Researcher: This site on an antibiotic biosynthesis monooxygenase from Chloroflexota mixes greasy side chains with positive charges and polar backbone. How does a small binder cover the one without leaving the others short of partners?

The target sequence is: MTVTRIGETQAKPETANSLRNFLLSIIPMIKSSQGCESVILYQSHDDPTKFTMIEVWDNIESHQASVKNIPPEMLTEIRPLLASAPTGGYYTGVDQP

The starting 80-residue minibinder is: SLSKAFELTEKQAKFLRKNPKDLLWGMFGFYGEDISDELIIEVYEYLKEKFPDLEEIIKEILKEIAEEYGLEGAKEYLSQ

Here is the predicted structure of the unmutated complex.
């Protein structure tokens, strides 16, 4: 059963385009990770500094392993772009009528 | 015991010494699971044992993280 990871990031007012470009640049790496089934990035309609990344993974462990493989230098690049701490969680599908 | 997600790889250990704040923020911010008082405290005790020369800066960073996530129990523990 797959799991969905929904993560949110918030840029500073002056770094919104930089954050968008950064998030776009890491999507190929995320998609190529073992167990990743899909990655979609959204920008908030009403607040262009807010981004939501929705990822589908074969299990939680696959997502956690992908995070451990992030080059640490990428953490240095993204942190100054953020206005606040990122958030996220794991979700499973609920049977729909 | 400490979540396996927070046991450092060799690359992460080297980066911790260079940029402890960026590493720890990135791990808590992007691992995306419940960040709790207990998790923060377990990570502190693990890193204190493995990197005793970095204890004070790790403590300061983890207090900032606990404050950002509203984790008063961890803040209190780390303020001793």
């Amino acid at each position: 059963m797959t799991v969905t990871r929904i993560g949110e990031t918030q840029a500073k007012p002056e770094t919104a385009n930089s954050l968008r470009n950064f998030l776009l640049s890491i999507i190929p790496m995320i998609k190529s990770s073992q167990g990743c089934e899909s990655v979609i990035l959204y920008q908030s309609h009403d607040d262009p500094t807010k981004f939501t990344m929705i990822e589908v993974w074969d299990n939680i462990e696959s997502h956690q392993a992908s995070v451990k493989n992030i080059p640490p230098e990428m953490l240095t690049e993204i942190r100054p772009l953020l206005a606040s701490a990122p958030t996220g969680g794991y979700y499973t599908g609920v049977d729909q009528p | 015991s400490l979540s396996k997600a927070f046991e450092l790889t060799e690359k992460q250990a080297k980066f911790l010494r260079k940029n402890p704040k960026d590493l720890l923020w990135g791990m808590f911010g992007f691992y995306g699971e419940d960040i709790s008082d207990e998790l923060i405290i377990e990570v502190y005790e693990y890193l204190k044992e493995k990197f005793p020369d970095l204890e004070e800066i790790i403590k300061e960073i983890l207090k900032e993280i606990a404050e950002e996530y509203g984790l008063e129990g961890a803040k209190e523990y780390l303020s001793q």

Modeller: The structures and binding outcomes here are all computed, not measured. At the start, binder Phe15 rests on target Pro72, binder Asp22 pairs with target Arg79, and binder Phe30 lies against target Leu75, Ile78 and Pro86. Each step alters the baseline, the best binder so far.

Researcher: How does F15K with D22E compare with the baseline in predicted affinity?

Modeller: It falls far short, with no reliable bound arrangement. Both sites are helical. Lysine replaces the ring covering target Pro72, while glutamate lengthens a side chain that hydrogen-bonds to target Thr76 and pairs with Arg79. Either could be responsible.

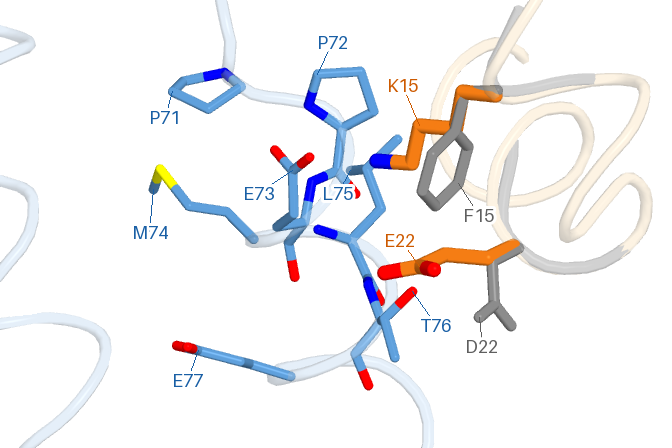
F15K and D22E overlaid on the baseline pose near target Pro72 and Thr76, with old side chains gray, new ones orange and target residues blue. Each close-up shows one of several predicted models, with close polar atoms joined by dashes; the description keeps to bonds found in a majority of the models.

Researcher: Is Y31F a gain-of-affinity substitution?

Modeller: Yes, predicted affinity improves, and this becomes the baseline. In the binder's third helix, Tyr31 only grazes target Arg5 and Val67. Phe31 settles against target His63, Gln64 and Val67, and its backbone hydrogen-bonds to Arg5. Binder Leu2 also reaches target Gln64, and binder Met27 reaches Val67, while binder Phe30 trades target Leu75 and Ile78 for His63. Shedding the hydroxyl probably lets the ring sit closer without burying a polar group.

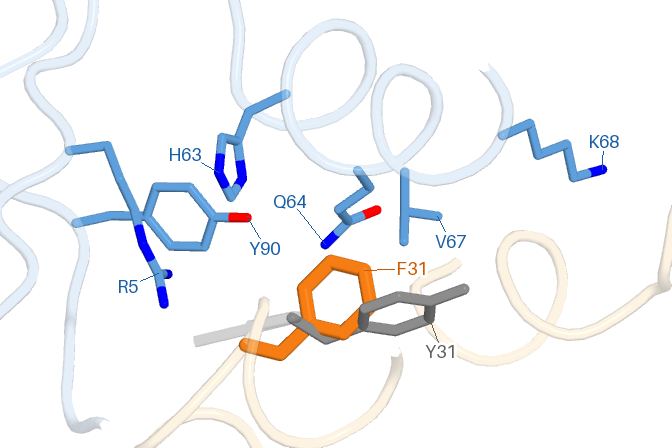
Y31F beside target Arg5, His63, Gln64 and Val67.

Researcher: Is G32F with E33P predicted to be an improvement?

Modeller: No, a large setback, and no convincing complex emerges. In this binder loop, Gly32 skims target Arg5 and Pro86 through Gly88, while Glu33 touches Thr87 and makes a backbone hydrogen bond with Gly88. Phenylalanine may crowd the loop and proline may distort it, but their effects are not separated here.

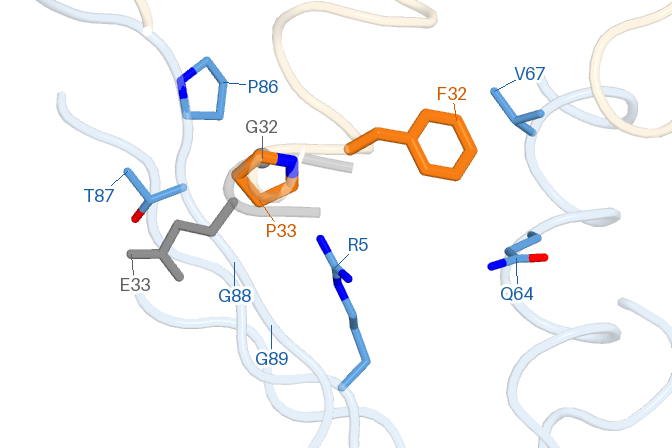
G32F and E33P overlaid on the baseline pose near target Arg5, Thr87 and Gly88.

Researcher: What would you expect E7I with K21E to do to binding?

Modeller: Probably strengthen it, so both carry forward. Binder loop position 7 keeps its backbone hydrogen bond to target Lys68. In the third helix, Lys21 lies against target Arg79, and Glu21 adds a salt bridge to that contact. Opposite charges offer a plausible explanation, though neither substitution is tested alone.

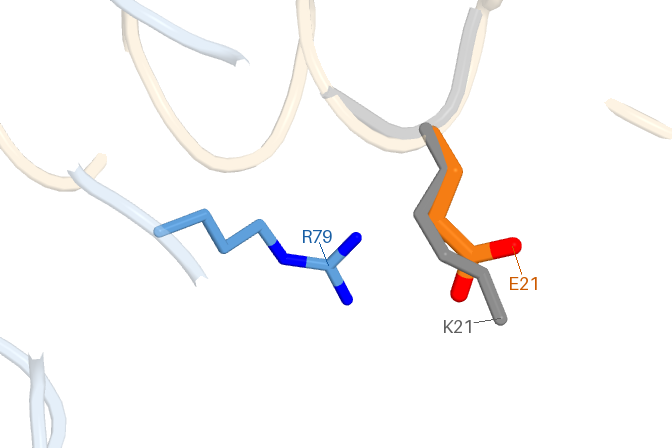
K21E beside target Arg79.

Researcher: How does F31Q compare with the baseline?

Modeller: It is predicted to fall well short. Binder Gln31 merely brushes target Arg5 and Gln64, giving up the ring's packing and the backbone hydrogen bond. Binder Phe30 returns toward target Leu75, Ile78 and Pro86. A flexible amide seems a poor replacement for a flat, nonpolar face.

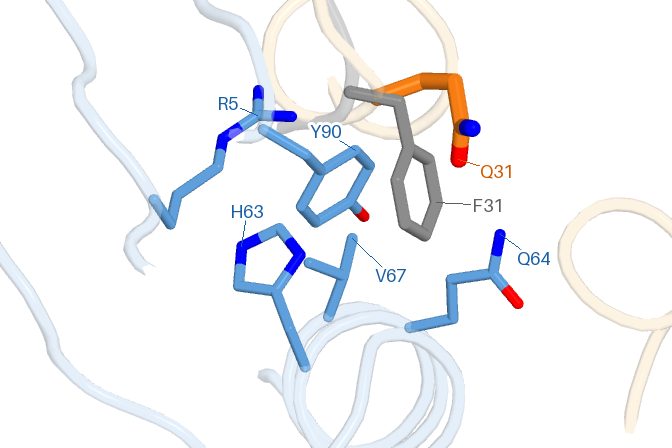
F31Q beside target Arg5, His63, Gln64 and Val67.

Researcher: Does E33P alone gain affinity?

Modeller: No, it sharply reduces predicted affinity. Binder Glu33 rests on target Thr87, whereas Pro33 scarcely reaches Arg5, and binder Phe30 loses target His63 and Val67. Proline restricts the backbone and has no amide hydrogen to donate, which may unsuit the loop to the neighbouring target strand.

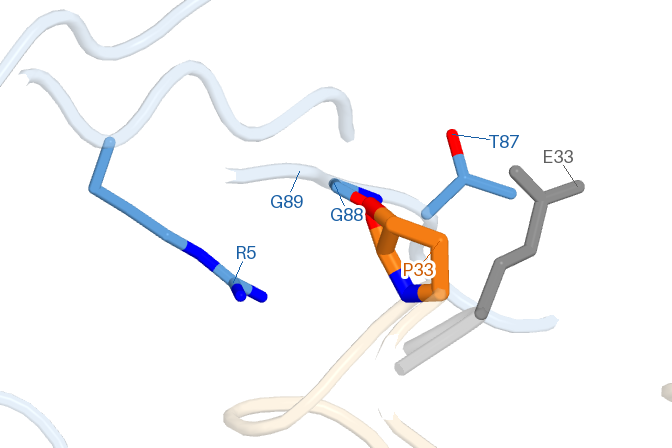
E33P near target Arg5, Thr87 and Gly88.

Researcher: Is A5L predicted to improve on the baseline?

Modeller: No, it is a setback. In the binder's first helix, Ala5 sits lightly by target Gln64, Val67 and Lys68. Leucine presses against Gln64 and Val67 and gains a backbone hydrogen bond to Lys68. However, binder Phe30 and Phe31 both lose target His63, and Phe31 loses Gln64. The added bulk seems to buy local contact at the rings' expense.

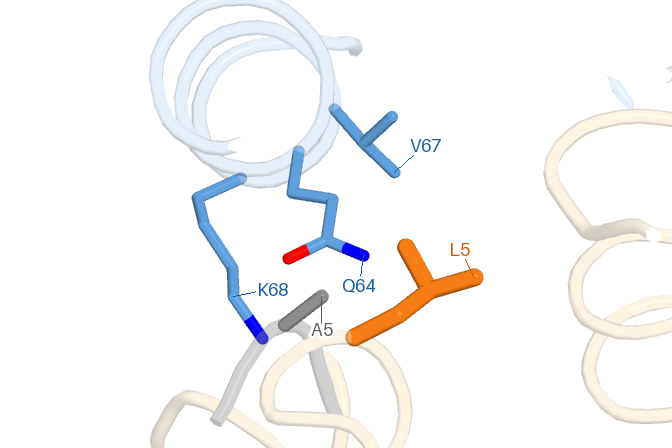
A5L beside target Gln64, Val67 and Lys68.

Researcher: What would you expect from G29R?

Modeller: Probably much weaker binding. Gly29, in the binder's third helix, hardly meets target Pro86. Arginine lies against Ala85 and Pro86, and the binder shifts. Its Trp25 gains target Ile78 and Leu82, but its Leu2, Met27 and Phe30 leave target Gln64, Val67 and His63, respectively. The original arrangement may have no room for a long side chain here.

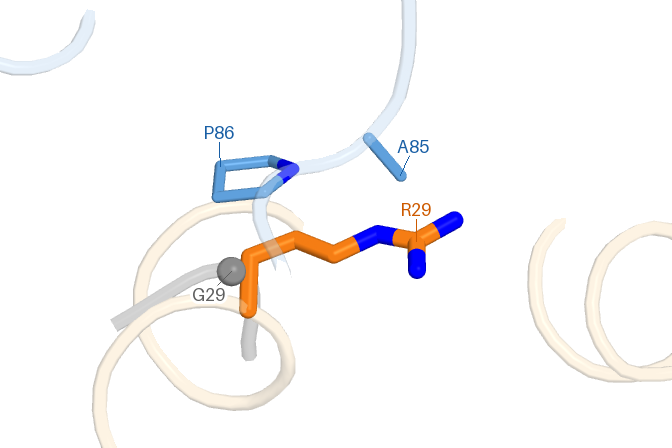
G29R beside target Ala85 and Pro86.

Researcher: How does K11L with M27F compare?

Modeller: Its predicted affinity is far below the baseline's. In the binder's second helix, Leu11 covers target Pro72, which Lys11 only skims. In the third, Phe27 touches target Val67 as Met27 does. Binder Leu23 gains target Pro72 and Leu75, but binder Lys4 and Ile7 lose their backbone hydrogen bonds to target Lys68. The new packing may displace the binder's N-terminal segment, though neither substitution can be singled out.

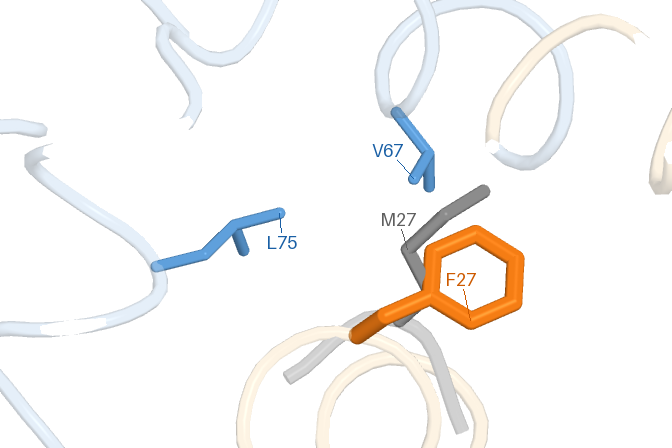
M27F beside target Val67 and Leu75.

Researcher: Is L2V with N19D a gain in affinity?

Modeller: No, predicted affinity drops steeply. Val2, in the binder's first helix, still meets target Gln64, and binder loop position 19 remains marginal to target Thr76. Binder Phe31 loses target His63, but the contacts do little to explain so large a drop.

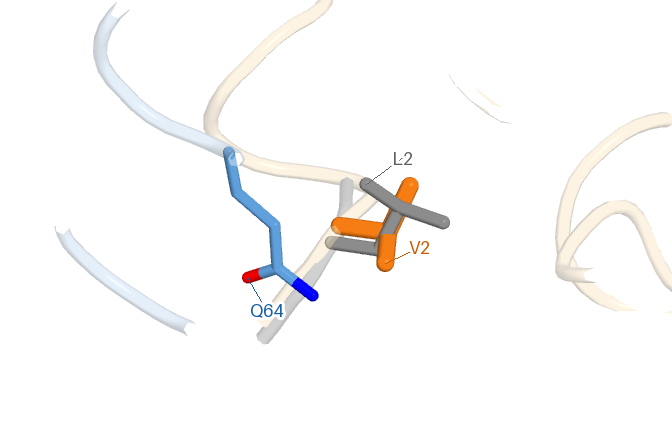
L2V beside target Gln64.

Researcher: Is I7A with F31M predicted to be an improvement?

Modeller: No, it is much worse. Binder Ala7 and Met31 retain the backbone hydrogen bonds to target Lys68 and Arg5, respectively, but methionine lacks the ring's packing on target His63, Gln64 and Val67. Binder Glu21 also loses its salt bridge, although binder Glu33 gains a backbone bond with target Gly88. The missing ring is a likely contributor, but I7A may share the blame.

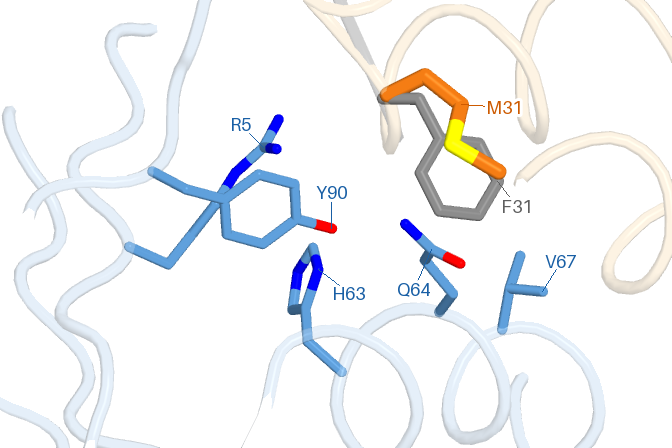
F31M beside target Arg5, His63, Gln64 and Val67.

Researcher: What should L2E with F31A do to binding?

Modeller: Probably weaken it greatly. Binder Glu2 finds no lasting partner where leucine rests on target Gln64, and binder Ala31 keeps only its backbone bond to target Arg5. Binder Ile7 and Thr9 also let go of target Lys68. Both substitutions remove nonpolar surface, so either could matter.

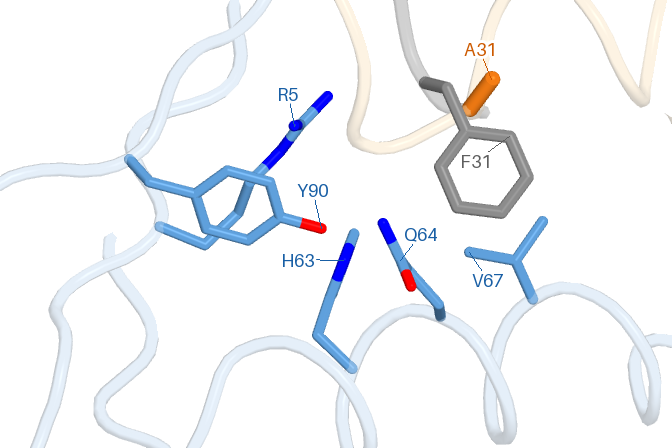
F31A beside target Arg5, His63, Gln64 and Val67.

Researcher: How does A5D measure up against the baseline?

Modeller: It is predicted to fall far short, without a dependable docked structure. Target Lys68 is near binder Ala5, but so are Gln64 and nonpolar Val67, and a carboxylate there could be costly to strip of water. Taken with leucine's result, this suggests a preference for something small and uncharged.

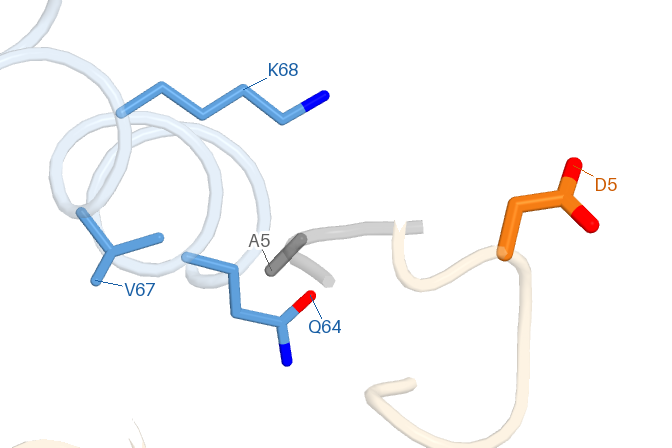
A5D overlaid on the baseline pose near target Gln64, Val67 and Lys68.

Researcher: Is Q12E a gain-of-affinity substitution?

Modeller: No, it reduces predicted affinity. Gln12, in the binder's second helix, lightly touches target Val67, Lys68 and Pro72. Glutamate forms a salt bridge with Lys68, and binder Ala5 gains a backbone bond to it. But binder Lys4 and Thr9 lose that lysine, and binder Met27 loses target Val67. The new charge pair apparently fails to repay the rearrangement.

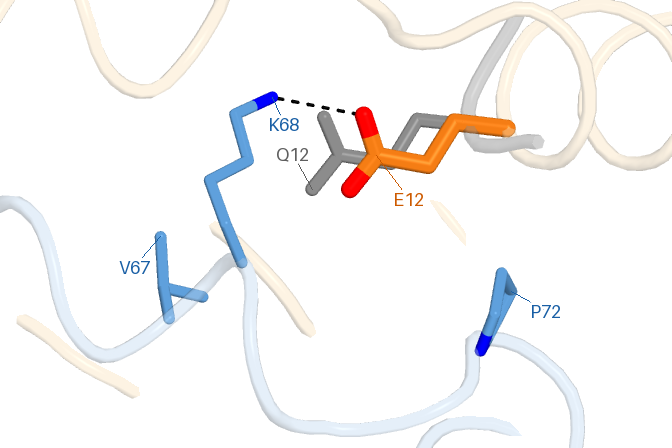
Q12E beside target Val67, Lys68 and Pro72.

Researcher: Is L23F predicted to be an improvement?

Modeller: No, it is a major setback, with no trustworthy binding pose. Leu23, in the binder's third helix, only just reaches target Leu75. A ring might crowd the interface or the binder's own core; the contacts cannot say.

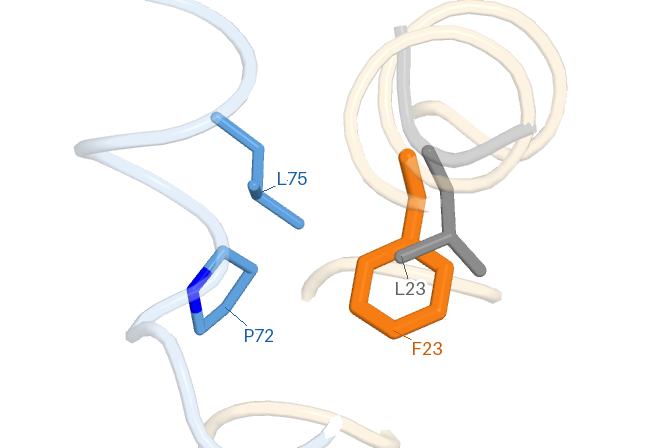
L23F overlaid on the baseline pose near target Pro72 and Leu75.

Researcher: What do you expect F31L to do?

Modeller: Probably weaken binding a great deal. Binder Leu31 keeps the backbone bond to target Arg5 and still touches Gln64, but misses His63 and Val67. Binder Glu33 gains a backbone bond with target Gly88, without rescuing the result. Hydrophobicity alone seems insufficient here, since the ring's breadth appears to matter too.

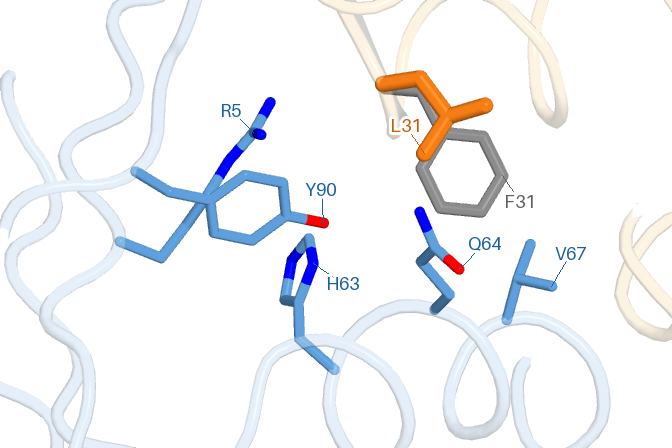
F31L beside target Arg5, His63, Gln64 and Val67.

Researcher: How does E33D compare with the baseline?

Modeller: It is predicted to outperform it and is kept. Like glutamate, binder Asp33 rests on target Thr87. It also bonds to target Gly88 both backbone to backbone and through its side chain. The shorter reach probably places the carboxylate well against the strand.

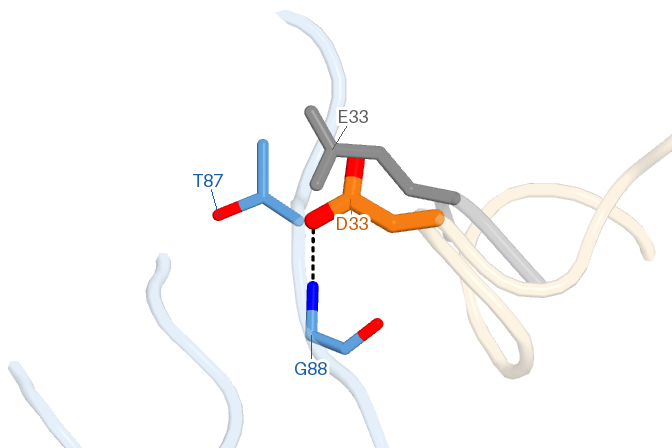
E33D beside target Thr87 and Gly88.

Researcher: Which design comes out best overall?

Modeller: The one carrying E7I, K21E, Y31F and E33D. It is predicted to bind far better than the start, with a confidently modelled interface.

Its sequence is: SLSKAFILTEKQAKFLRKNPEDLLWGMFGFFGDDISDELIIEVYEYLKEKFPDLEEIIKEILKEIAEEYGLEGAKEYLSQ

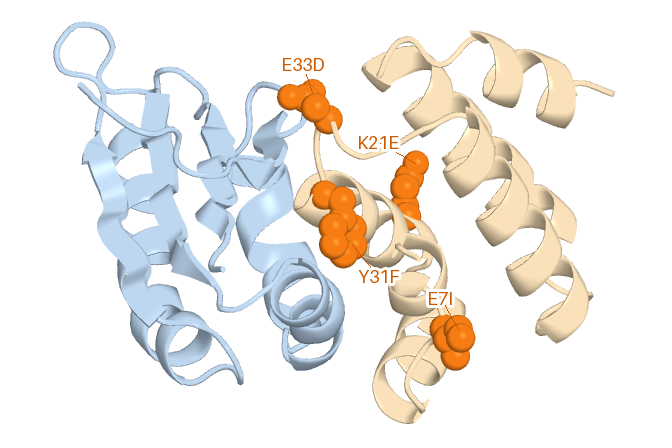
The final complex, with the target pale blue, the binder pale orange and the side chains that differ from the start as orange spheres.

Researcher: What does this target want from a binder?

Modeller: The predictions favor nonpolar packing on target His63, Gln64 and Val67, supplied by binder Phe30 and Phe31 with help from Leu2 and Met27. Phenylalanine does best among the residues tried at 31, and both phenylalanines bond through their backbones to target Arg5. Beside them, a short acid at binder position 33 suits target Gly88, and binder Asp34 pairs with Arg5.

Elsewhere, binder Ile7 and Thr9 hold target Lys68, binder Phe15 covers target Pro72, and binder Tyr69 meets target Ala85 and Pro86. Near target Arg79, acidic side chains appear suitable, although the final model shows the salt bridge from binder Asp22 rather than Glu21.

The predictions disfavor extra bulk at binder positions 5, 23 and 29, acids at 5 and 12, and proline at 33. A new contact seems worth little when it loosens the packing around target His63, Gln64 and Val67.